# Designing a helical minibinder against CbpM

The starting design is a 63-residue minibinder with two helices that lie along a largely helical surface of its target, the chaperone modulator CbpM from Alphaproteobacteria.

Target sequence: MMRADEIVKAITALRRSDLDTWLSEKLIFAQEWEGEPIFSAMECARIRLICMLRYELEIDPETLPVVLSLVDQLYQTRQRLLSLAAAVAAQDESVQAAVFASLGRECGSACKKDPVSGVIGV

Starting binder: DFEFLFRINDAMLEAFEEFFRGLRRRRRRGEESSEERRRDLREFLRFMRSMIRFIQSFLARSR

Folding the sequences together gives this model.
């Protein structure tokens, strides 16, 4: 988690007033700690994307929510796909264990699922 | 197959990164006007939206 002053210092082009504007427009979301906004690693990556789009590429303010929405939807579908894959893998492990038990051999490794690593946005 | 869709989903996230990296590169070289950049972005977003809807449709049928 990073405080707003830390993010502004880390991203050269970012002004605090722009960060506050994006919060008020609900383009980014912060948690609150002692009356100050704090940001997760995912939100920090989102802020870097917004900075690139607005400052470097000069993309229209109307287009910014569309880009962010599509990125959000891709992460949502990603999480759903990982959840479904984990459920299938757990089912496969049960079948594998039953096959090994019937053969009288060592059970296979139970460590087949990786937890989803946090992904930094674009 | 969930693994195939997962690969497509990750390829689309990589496509976003590569698209913006390309826009940044062309802007640094002065190879693209502001209007061309907006048009390219609009077309890319239309394509990505269509692909996302395809994935969402498959996931809705799975549950």
């Amino acid at each position: 988690m990073m405080r707003a002053d830390e993010i502004v210092k880390a991203i050269t082009a970012l002004r605090r007033s722009d960060l506050d504007t994006w919060l008020s427009e609900k383009l980014i979301f912060a948690q609150e700690w002692e009356g100050e906004p704090i940001f997760s690693a995912m939100e920090c990556a989102r802020i870097r994307l917004i900075c690139m789009l607005r400052y470097e590429l000069e993309i229209d303010p109307e287009t910014l929510p569309v880009v962010l929405s599509l990125v959000d939807q891709l992460y949502q579908t990603r999480q759903r796909l990982l959840s479904l894959a984990a459920a299938v893998a757990a089912q496969d492990e049960s079948v594998q264990a039953a096959v090994f038990a019937s053969l009288g051999r060592e059970c296979g490794s139970a460590c087949k699922k990786d937890p989803v690593s946090g992904v930094i946005g674009v | 197959d969930f693994e195939f869709l997962f690969r497509i989903n990750d390829a689309m996230l990589e496509a976003f990164e590569e698209f913006f990296r390309g826009l940044r590169r062309r802007r640094r070289r002065g190879e693209e006007s502001s209007e061309e950049r907006r048009r390219d972005l609009r077309e890319f977003l239309r394509f990505m939206r269509s692909m996302i809807r395809f994935i969402q449709s498959f996931l809705a049928r799975s549950r």

The binder's first helix runs from the target's Val88, past Leu74 and Leu70, to Glu56. Its second helix returns alongside, from the target's Leu57–Asp60 loop region to Leu81. All structures and outcomes here are model predictions, and none comes from an experiment.

Each round applies swaps to the current lead, the best design so far. Swapped residues are always the binder's.

## Round 1

Q: Arg38 forms a salt bridge with target Asp60, and Leu45 rests on target Val67 and Leu70. Is complex formation favoured or disfavoured by Arg38 to Leu with Leu45 to Phe?

A: Strongly disfavoured, by prediction. No reliable pose emerges. Losing the charge pair or crowding the helix with a ring could be responsible.

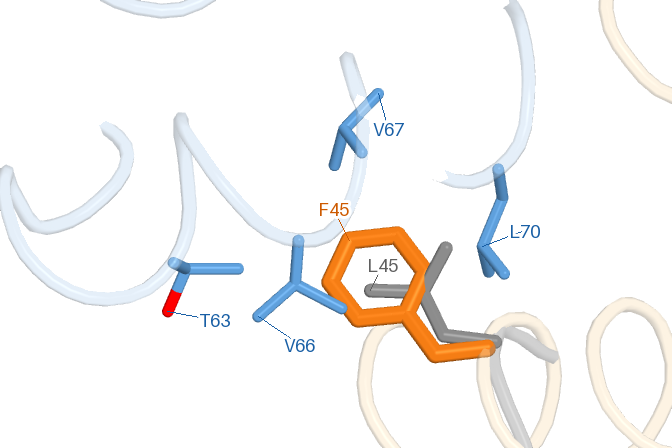
Leu45 to Phe near target Val67 and Leu70, with the old side chain gray, the new one orange and target residues blue. These views use one predicted model apiece and draw its polar contacts as dashes; the text goes by what most predictions agree on, which may be fewer bonds.

## Round 2

Q: Phe20 sits against target Met52, Leu53 and Val67, and Leu41 against target Ile59 and Thr63. What would you expect from Phe20 to His with Leu41 to Val?

A: Expect much weaker binding. The binder cannot be placed confidently. Histidine brings polarity to a greasy patch and valine has less reach, so either may hurt.

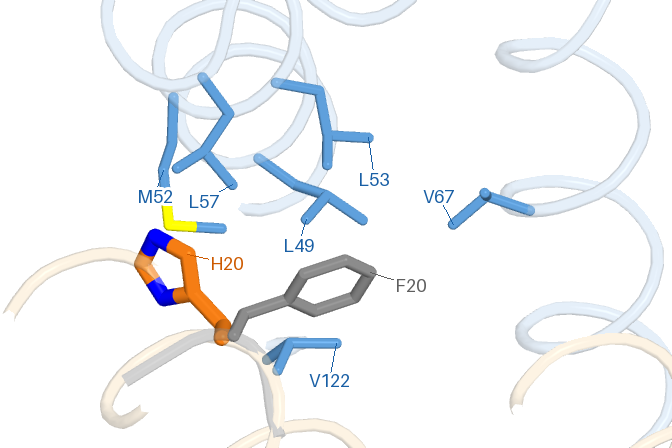
Phe20 to His beside target Met52, Leu53 and Val67.

## Round 3

Q: Ile52 touches target Leu70, Gln73 and Leu74. Does Ile52 to Leu strengthen or weaken the complex?

A: It strengthens the predicted complex, and this becomes the current lead. Leu52 itself retains only Gln73. Binder Phe16 trades target Leu74 for Val67, and binder Met48 replaces Leu45 against Leu70. The contacts do not clearly explain the gain, though leucine generally suits a helix better than isoleucine.

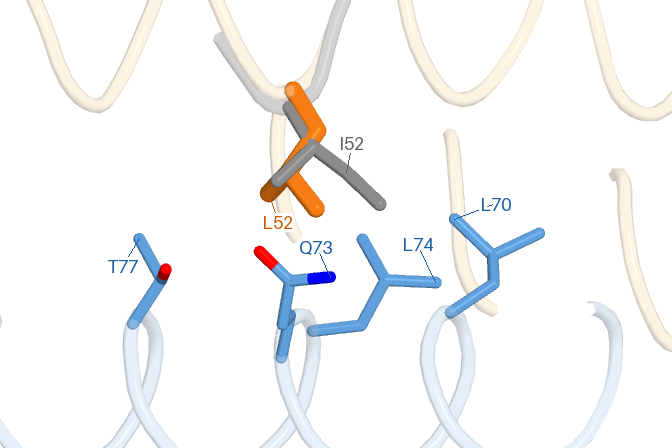
Ile52 to Leu among target Leu70, Gln73 and Leu74.

## Round 4

Q: Arg27 hydrogen-bonds to the backbone of target Glu56, touches Leu57 and pairs with Glu58. Is complex formation favoured or disfavoured by Arg27 to Tyr?

A: Disfavoured in the model, so the swap is dropped. Tyrosine keeps the backbone bond and lies against Glu56 and Leu57, but loses the salt bridge. A bulky, uncharged ring may fit this acidic corner poorly.

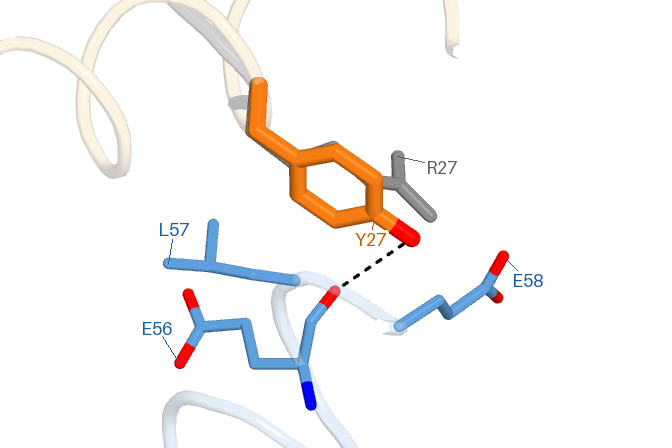
Arg27 to Tyr beside target Glu56, Leu57 and Glu58.

## Round 5

Q: Arg38 pairs with target Asp60, Leu41 meets target Ile59 and Thr63, and Arg49 touches target Val66. What would you expect from Arg38 to Phe, Leu41 to His and Arg49 to Val?

A: Expect far weaker binding, with no trustworthy pose. As in rounds 1 and 2, changes at 38 and 41 accompany the loss, hinting that the grip on the target's loop matters.

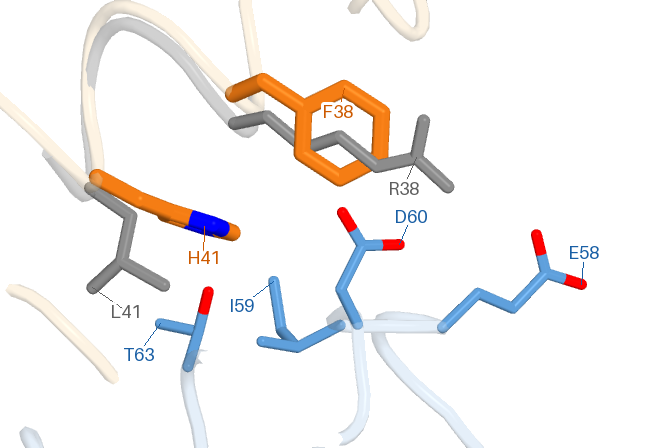
Leu41 to His and Arg38 to Phe near target Ile59, Asp60 and Thr63.

## Round 6

Q: Leu5 touches target Leu81, Phe6 covers target Arg78, Leu81 and Leu82, and Leu52 meets target Gln73. Do Leu5 to Met, Phe6 to Tyr and Leu52 to Val strengthen or weaken the complex?

A: They greatly weaken it in the prediction. Met5 keeps Leu81, Tyr6 leaves Leu81 and hydrogen-bonds to Arg78, and Val52 adds Leu74. These modest shifts do not account for so large a drop.

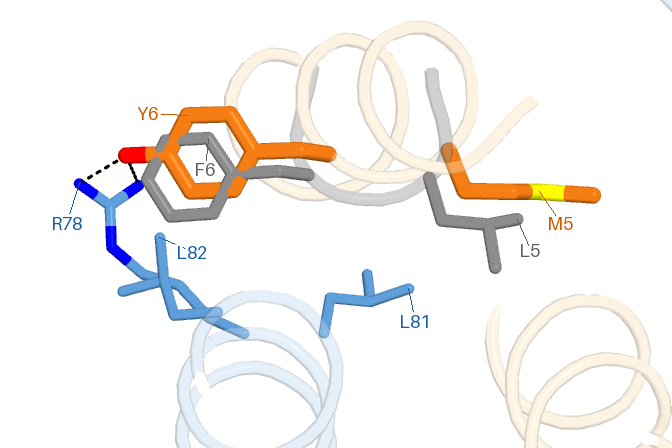
Phe6 to Tyr and Leu5 to Met against target Arg78, Leu81 and Leu82.

## Round 7

Q: Asn9 hydrogen-bonds to the backbone of target Leu74, Arg27 holds target Glu56 to Glu58, and Gln56 bonds to target Gln73. Is complex formation favoured or disfavoured by Asn9 to Ala, Arg27 to Trp and Gln56 to Asn?

A: Heavily disfavoured, as computed, and the pose becomes uncertain. Alanine removes an amide, tryptophan a charge and asparagine some reach, so several polar links may fail together.

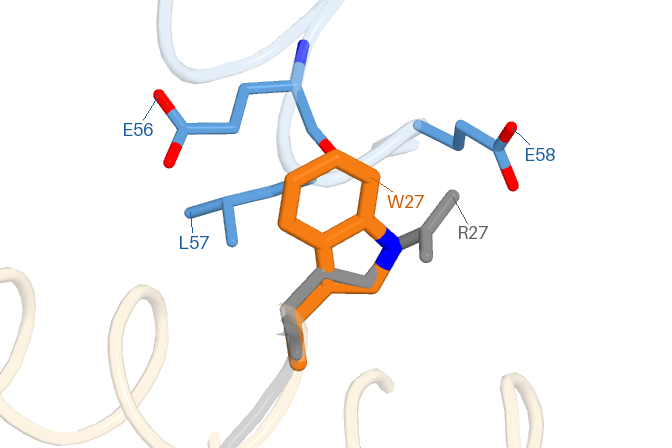
Arg27 to Trp near target Glu56, Leu57 and Glu58.

## Round 8

Q: Phe6 lies on target Arg78, Leu81 and Leu82, and Phe20 on target Met52, Leu53, Leu57 and Val67. What would you expect from Phe6 to Leu with Phe20 to Leu?

A: Expect stronger binding; both swaps enter the current lead. Leu6 keeps its partners, while Leu20 keeps only Met52. Binder Leu45, Arg49 and Leu52 now reach target Leu70, although Phe16 leaves it. Smaller nonpolar side chains perhaps let the second helix settle closer.

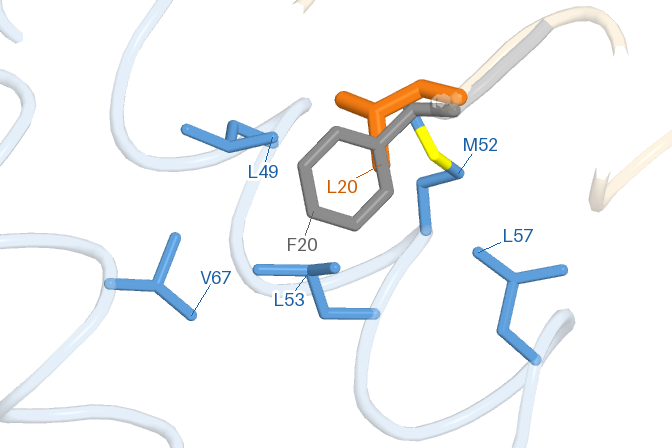
Phe20 to Leu near target Met52, Leu53, Leu57 and Val67.

## Round 9

Q: Asn9 hydrogen-bonds to target Thr77 and the Leu74 backbone, while Leu59 touches target Arg80 and Leu81. Do Asn9 to Phe and Leu59 to Met strengthen or weaken the complex?

A: They sharply weaken the modelled complex. Met59 adds Thr77, and Phe9 contacts Leu74, Thr77 and Arg78 without either hydrogen bond. Binder Leu13 loses target Leu74 and Tyr75, suggesting that the ring pries the first helix away.

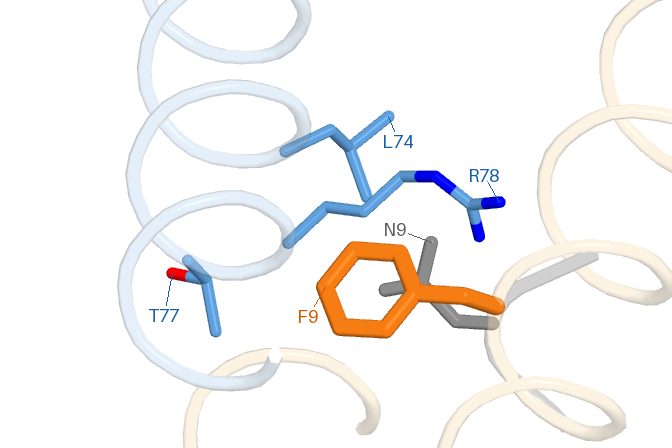
Asn9 to Phe against target Leu74, Thr77 and Arg78.

## Round 10

Q: Arg37 bonds to the backbone of target Leu57 and pairs with Glu58, while Ile55 only grazes target Thr77 and Leu81. Is complex formation favoured or disfavoured by Arg37 to Lys with Ile55 to Tyr?

A: Strongly disfavoured in the model, which finds no dependable pose. Lysine keeps the charge but may not reproduce arginine's hydrogen bonding, and tyrosine may be too large.

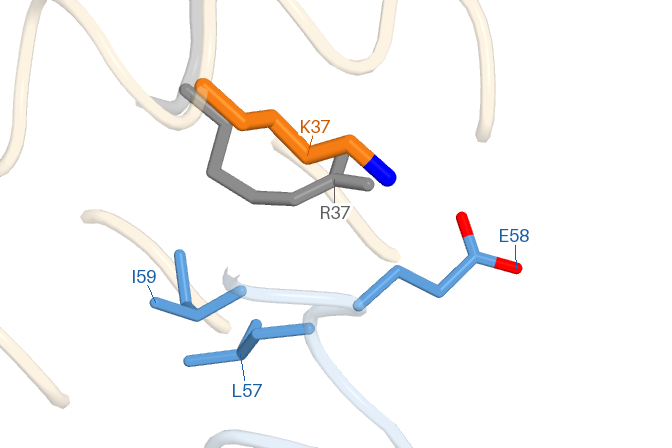
Arg37 to Lys beside target Leu57 and Glu58.

## Round 11

Q: Leu45 rests on target Val67 and Leu70. What would you expect from Leu45 to Arg?

A: Expect much weaker binding, with no convincing placement. This swap stands alone, so position 45 is clearly sensitive. A long, charged side chain probably fits badly against these nonpolar residues.

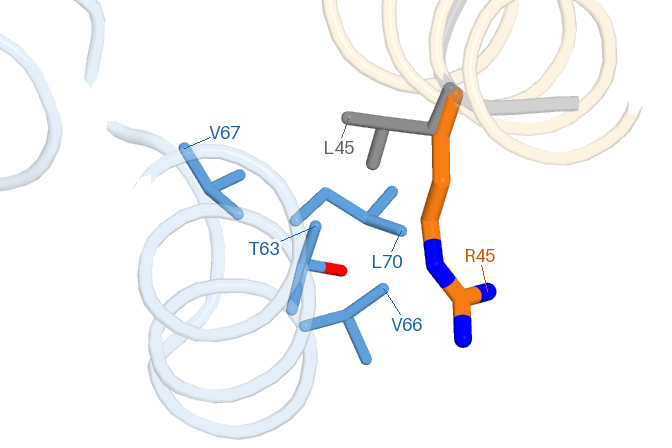
Leu45 to Arg near target Val67 and Leu70.

## Round 12

Q: Leu52 contacts target Leu70, Gln73 and Leu74, and Leu59 contacts target Arg80 and Leu81. Do Leu52 to Ala and Leu59 to Glu strengthen or weaken the complex?

A: They weaken it, by prediction. Glu59 gains a salt bridge with Arg80, but Ala52 hardly reaches the target. Lost nonpolar packing plausibly outweighs the new charge pair.

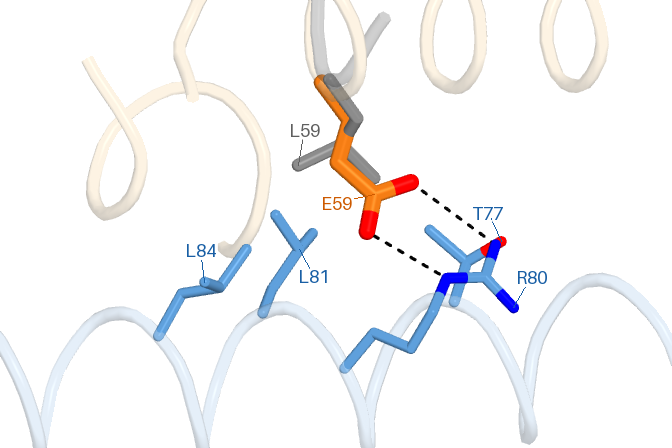
Leu59 to Glu beside target Arg80 and Leu81.

## Round 13

Q: Arg27 engages target Glu56, Leu57 and Glu58, and Gln56 hydrogen-bonds to target Gln73. Is complex formation favoured or disfavoured by Arg27 to Asn with Gln56 to Tyr?

A: Neither; predicted formation is about the same, and the current lead stays. Asn27 keeps the Glu56 backbone bond and Leu57 contact without the salt bridge. Tyr56 keeps the Gln73 bond and adds Thr77. Either that compensates, or round 4 reflects bulk more than charge.

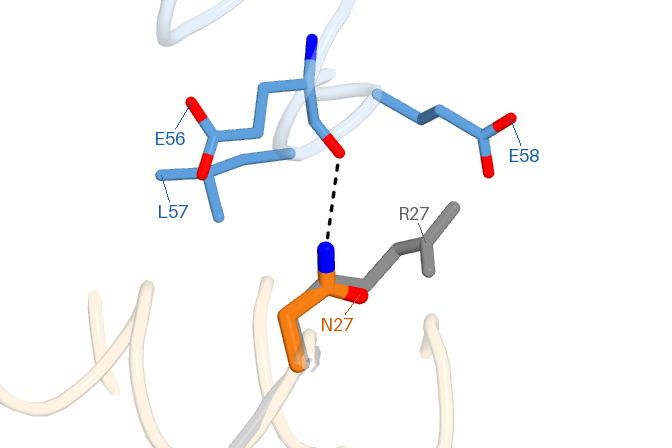
Arg27 to Asn near target Glu56, Leu57 and Glu58.

## Round 14

Q: Gln56 hydrogen-bonds to target Gln73. What would you expect from Gln56 to Leu?

A: Expect roughly unchanged binding; the swap is not kept. Leucine merely brushes Gln73 and Thr77, so the hydrogen bond appears dispensable.

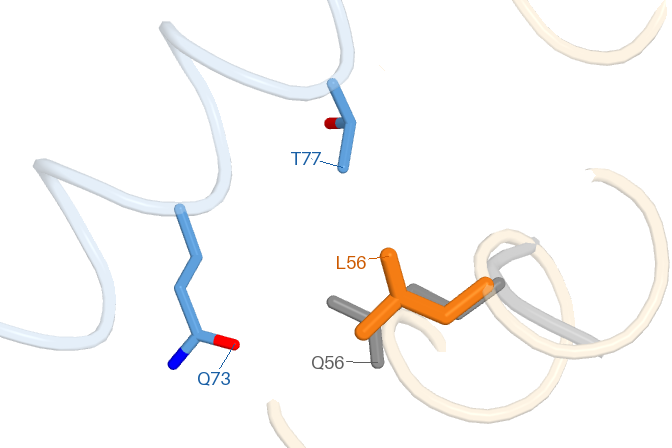
Gln56 to Leu beside target Gln73 and Thr77.

## Round 15

Q: Leu13 lies on target Leu74 and Tyr75, Glu17 has no steady partner, and Arg49 touches target Leu70. Do Leu13 to Ile, Glu17 to Trp and Arg49 to Phe strengthen or weaken the complex?

A: They strengthen the predicted complex, and all join the current lead. Ile13 keeps its partners. Trp17 reaches target Leu49 and hydrogen-bonds to Tyr75, while Phe49 spreads over Val66, Ser69 and Leu70. Broader coverage probably helps, though no swap is isolated.

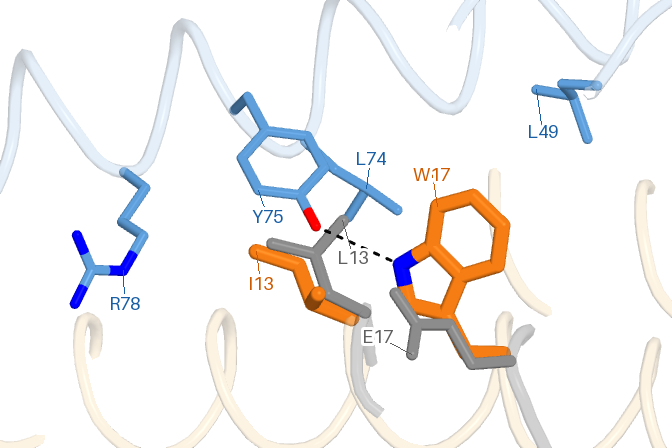
Leu13 to Ile and Glu17 to Trp near target Leu49, Leu74 and Tyr75.

## Round 16

Q: Phe49 covers target Val66, Ser69 and Leu70, while Ile55 skims target Thr77 and Leu81. Is complex formation favoured or disfavoured by Phe49 to Arg with Ile55 to Leu?

A: Neither, as modelled, so the current lead stands. Arg49 touches only Val66, and Leu55 remains peripheral. Unless Leu55 masks a loss, round 15's gain likely owes more to positions 13 or 17.

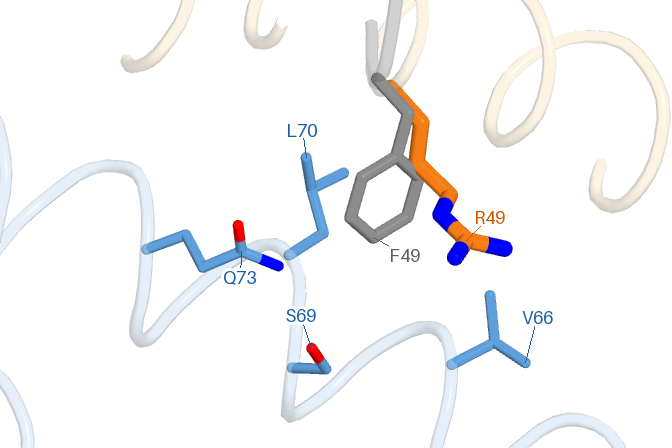
Phe49 to Arg against target Val66, Ser69 and Leu70.

## Round 17

Q: Phe2 sits on target Leu84, Ala85 and Val88. What would you expect from Phe2 to Met?

A: Expect similar binding, leaving the current lead in place. Methionine keeps only Leu84, suggesting that the ring's extra coverage at this edge adds little.

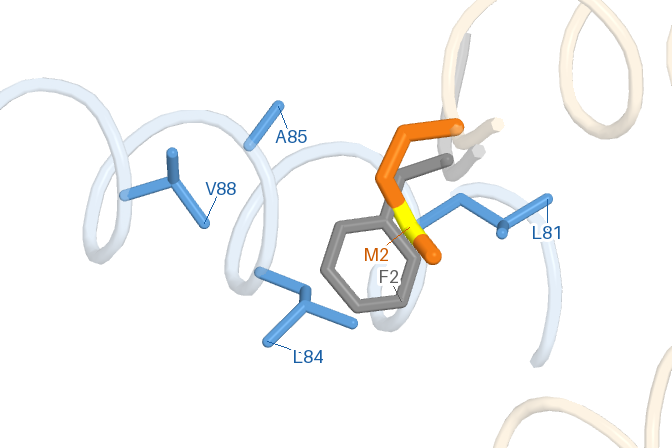
Phe2 to Met near target Leu84, Ala85 and Val88.

## What the predictions favour

The best design comes from round 15 and carries Phe6 to Leu, Leu13 to Ile, Glu17 to Trp, Phe20 to Leu, Arg49 to Phe and Ile52 to Leu. Its interface is modelled confidently, and its predicted binding far exceeds the starting design's.

Final binder: DFEFLLRINDAMIEAFWEFLRGLRRRRRRGEESSEERRRDLREFLRFMFSMLRFIQSFLARSR

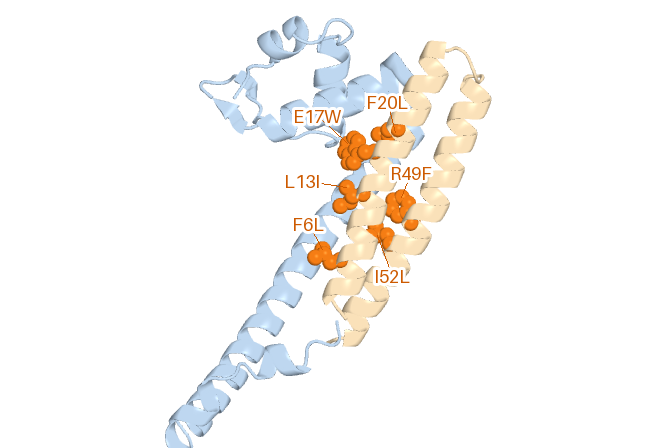
The final complex, with the target pale blue, the binder pale orange and side chains that differ from the start as orange spheres.

The predictions favour nonpolar side chains along the target's Val67-to-Leu82 stretch: leucine at binder positions 5, 6, 41, 45, 52 and 59, with Ile13 and Phe16. Leucine also suits position 20, and Trp17 extends the interface to target Leu49 and Tyr75.

They also favour keeping binder Asn9 against the target's Leu74 backbone, Asp10 opposite Arg78, and arginines at 24, 27, 37 and 38 facing the acidic Glu56-to-Asp60 region, though most of this support is indirect. Positions 2 and 56, and probably 49, tolerate some variety.

The clearest swaps to avoid are arginine at 45 and tyrosine at 27. Combined swaps also caution against histidine at 20 or 41, shrinking Leu52 and replacing Asn9.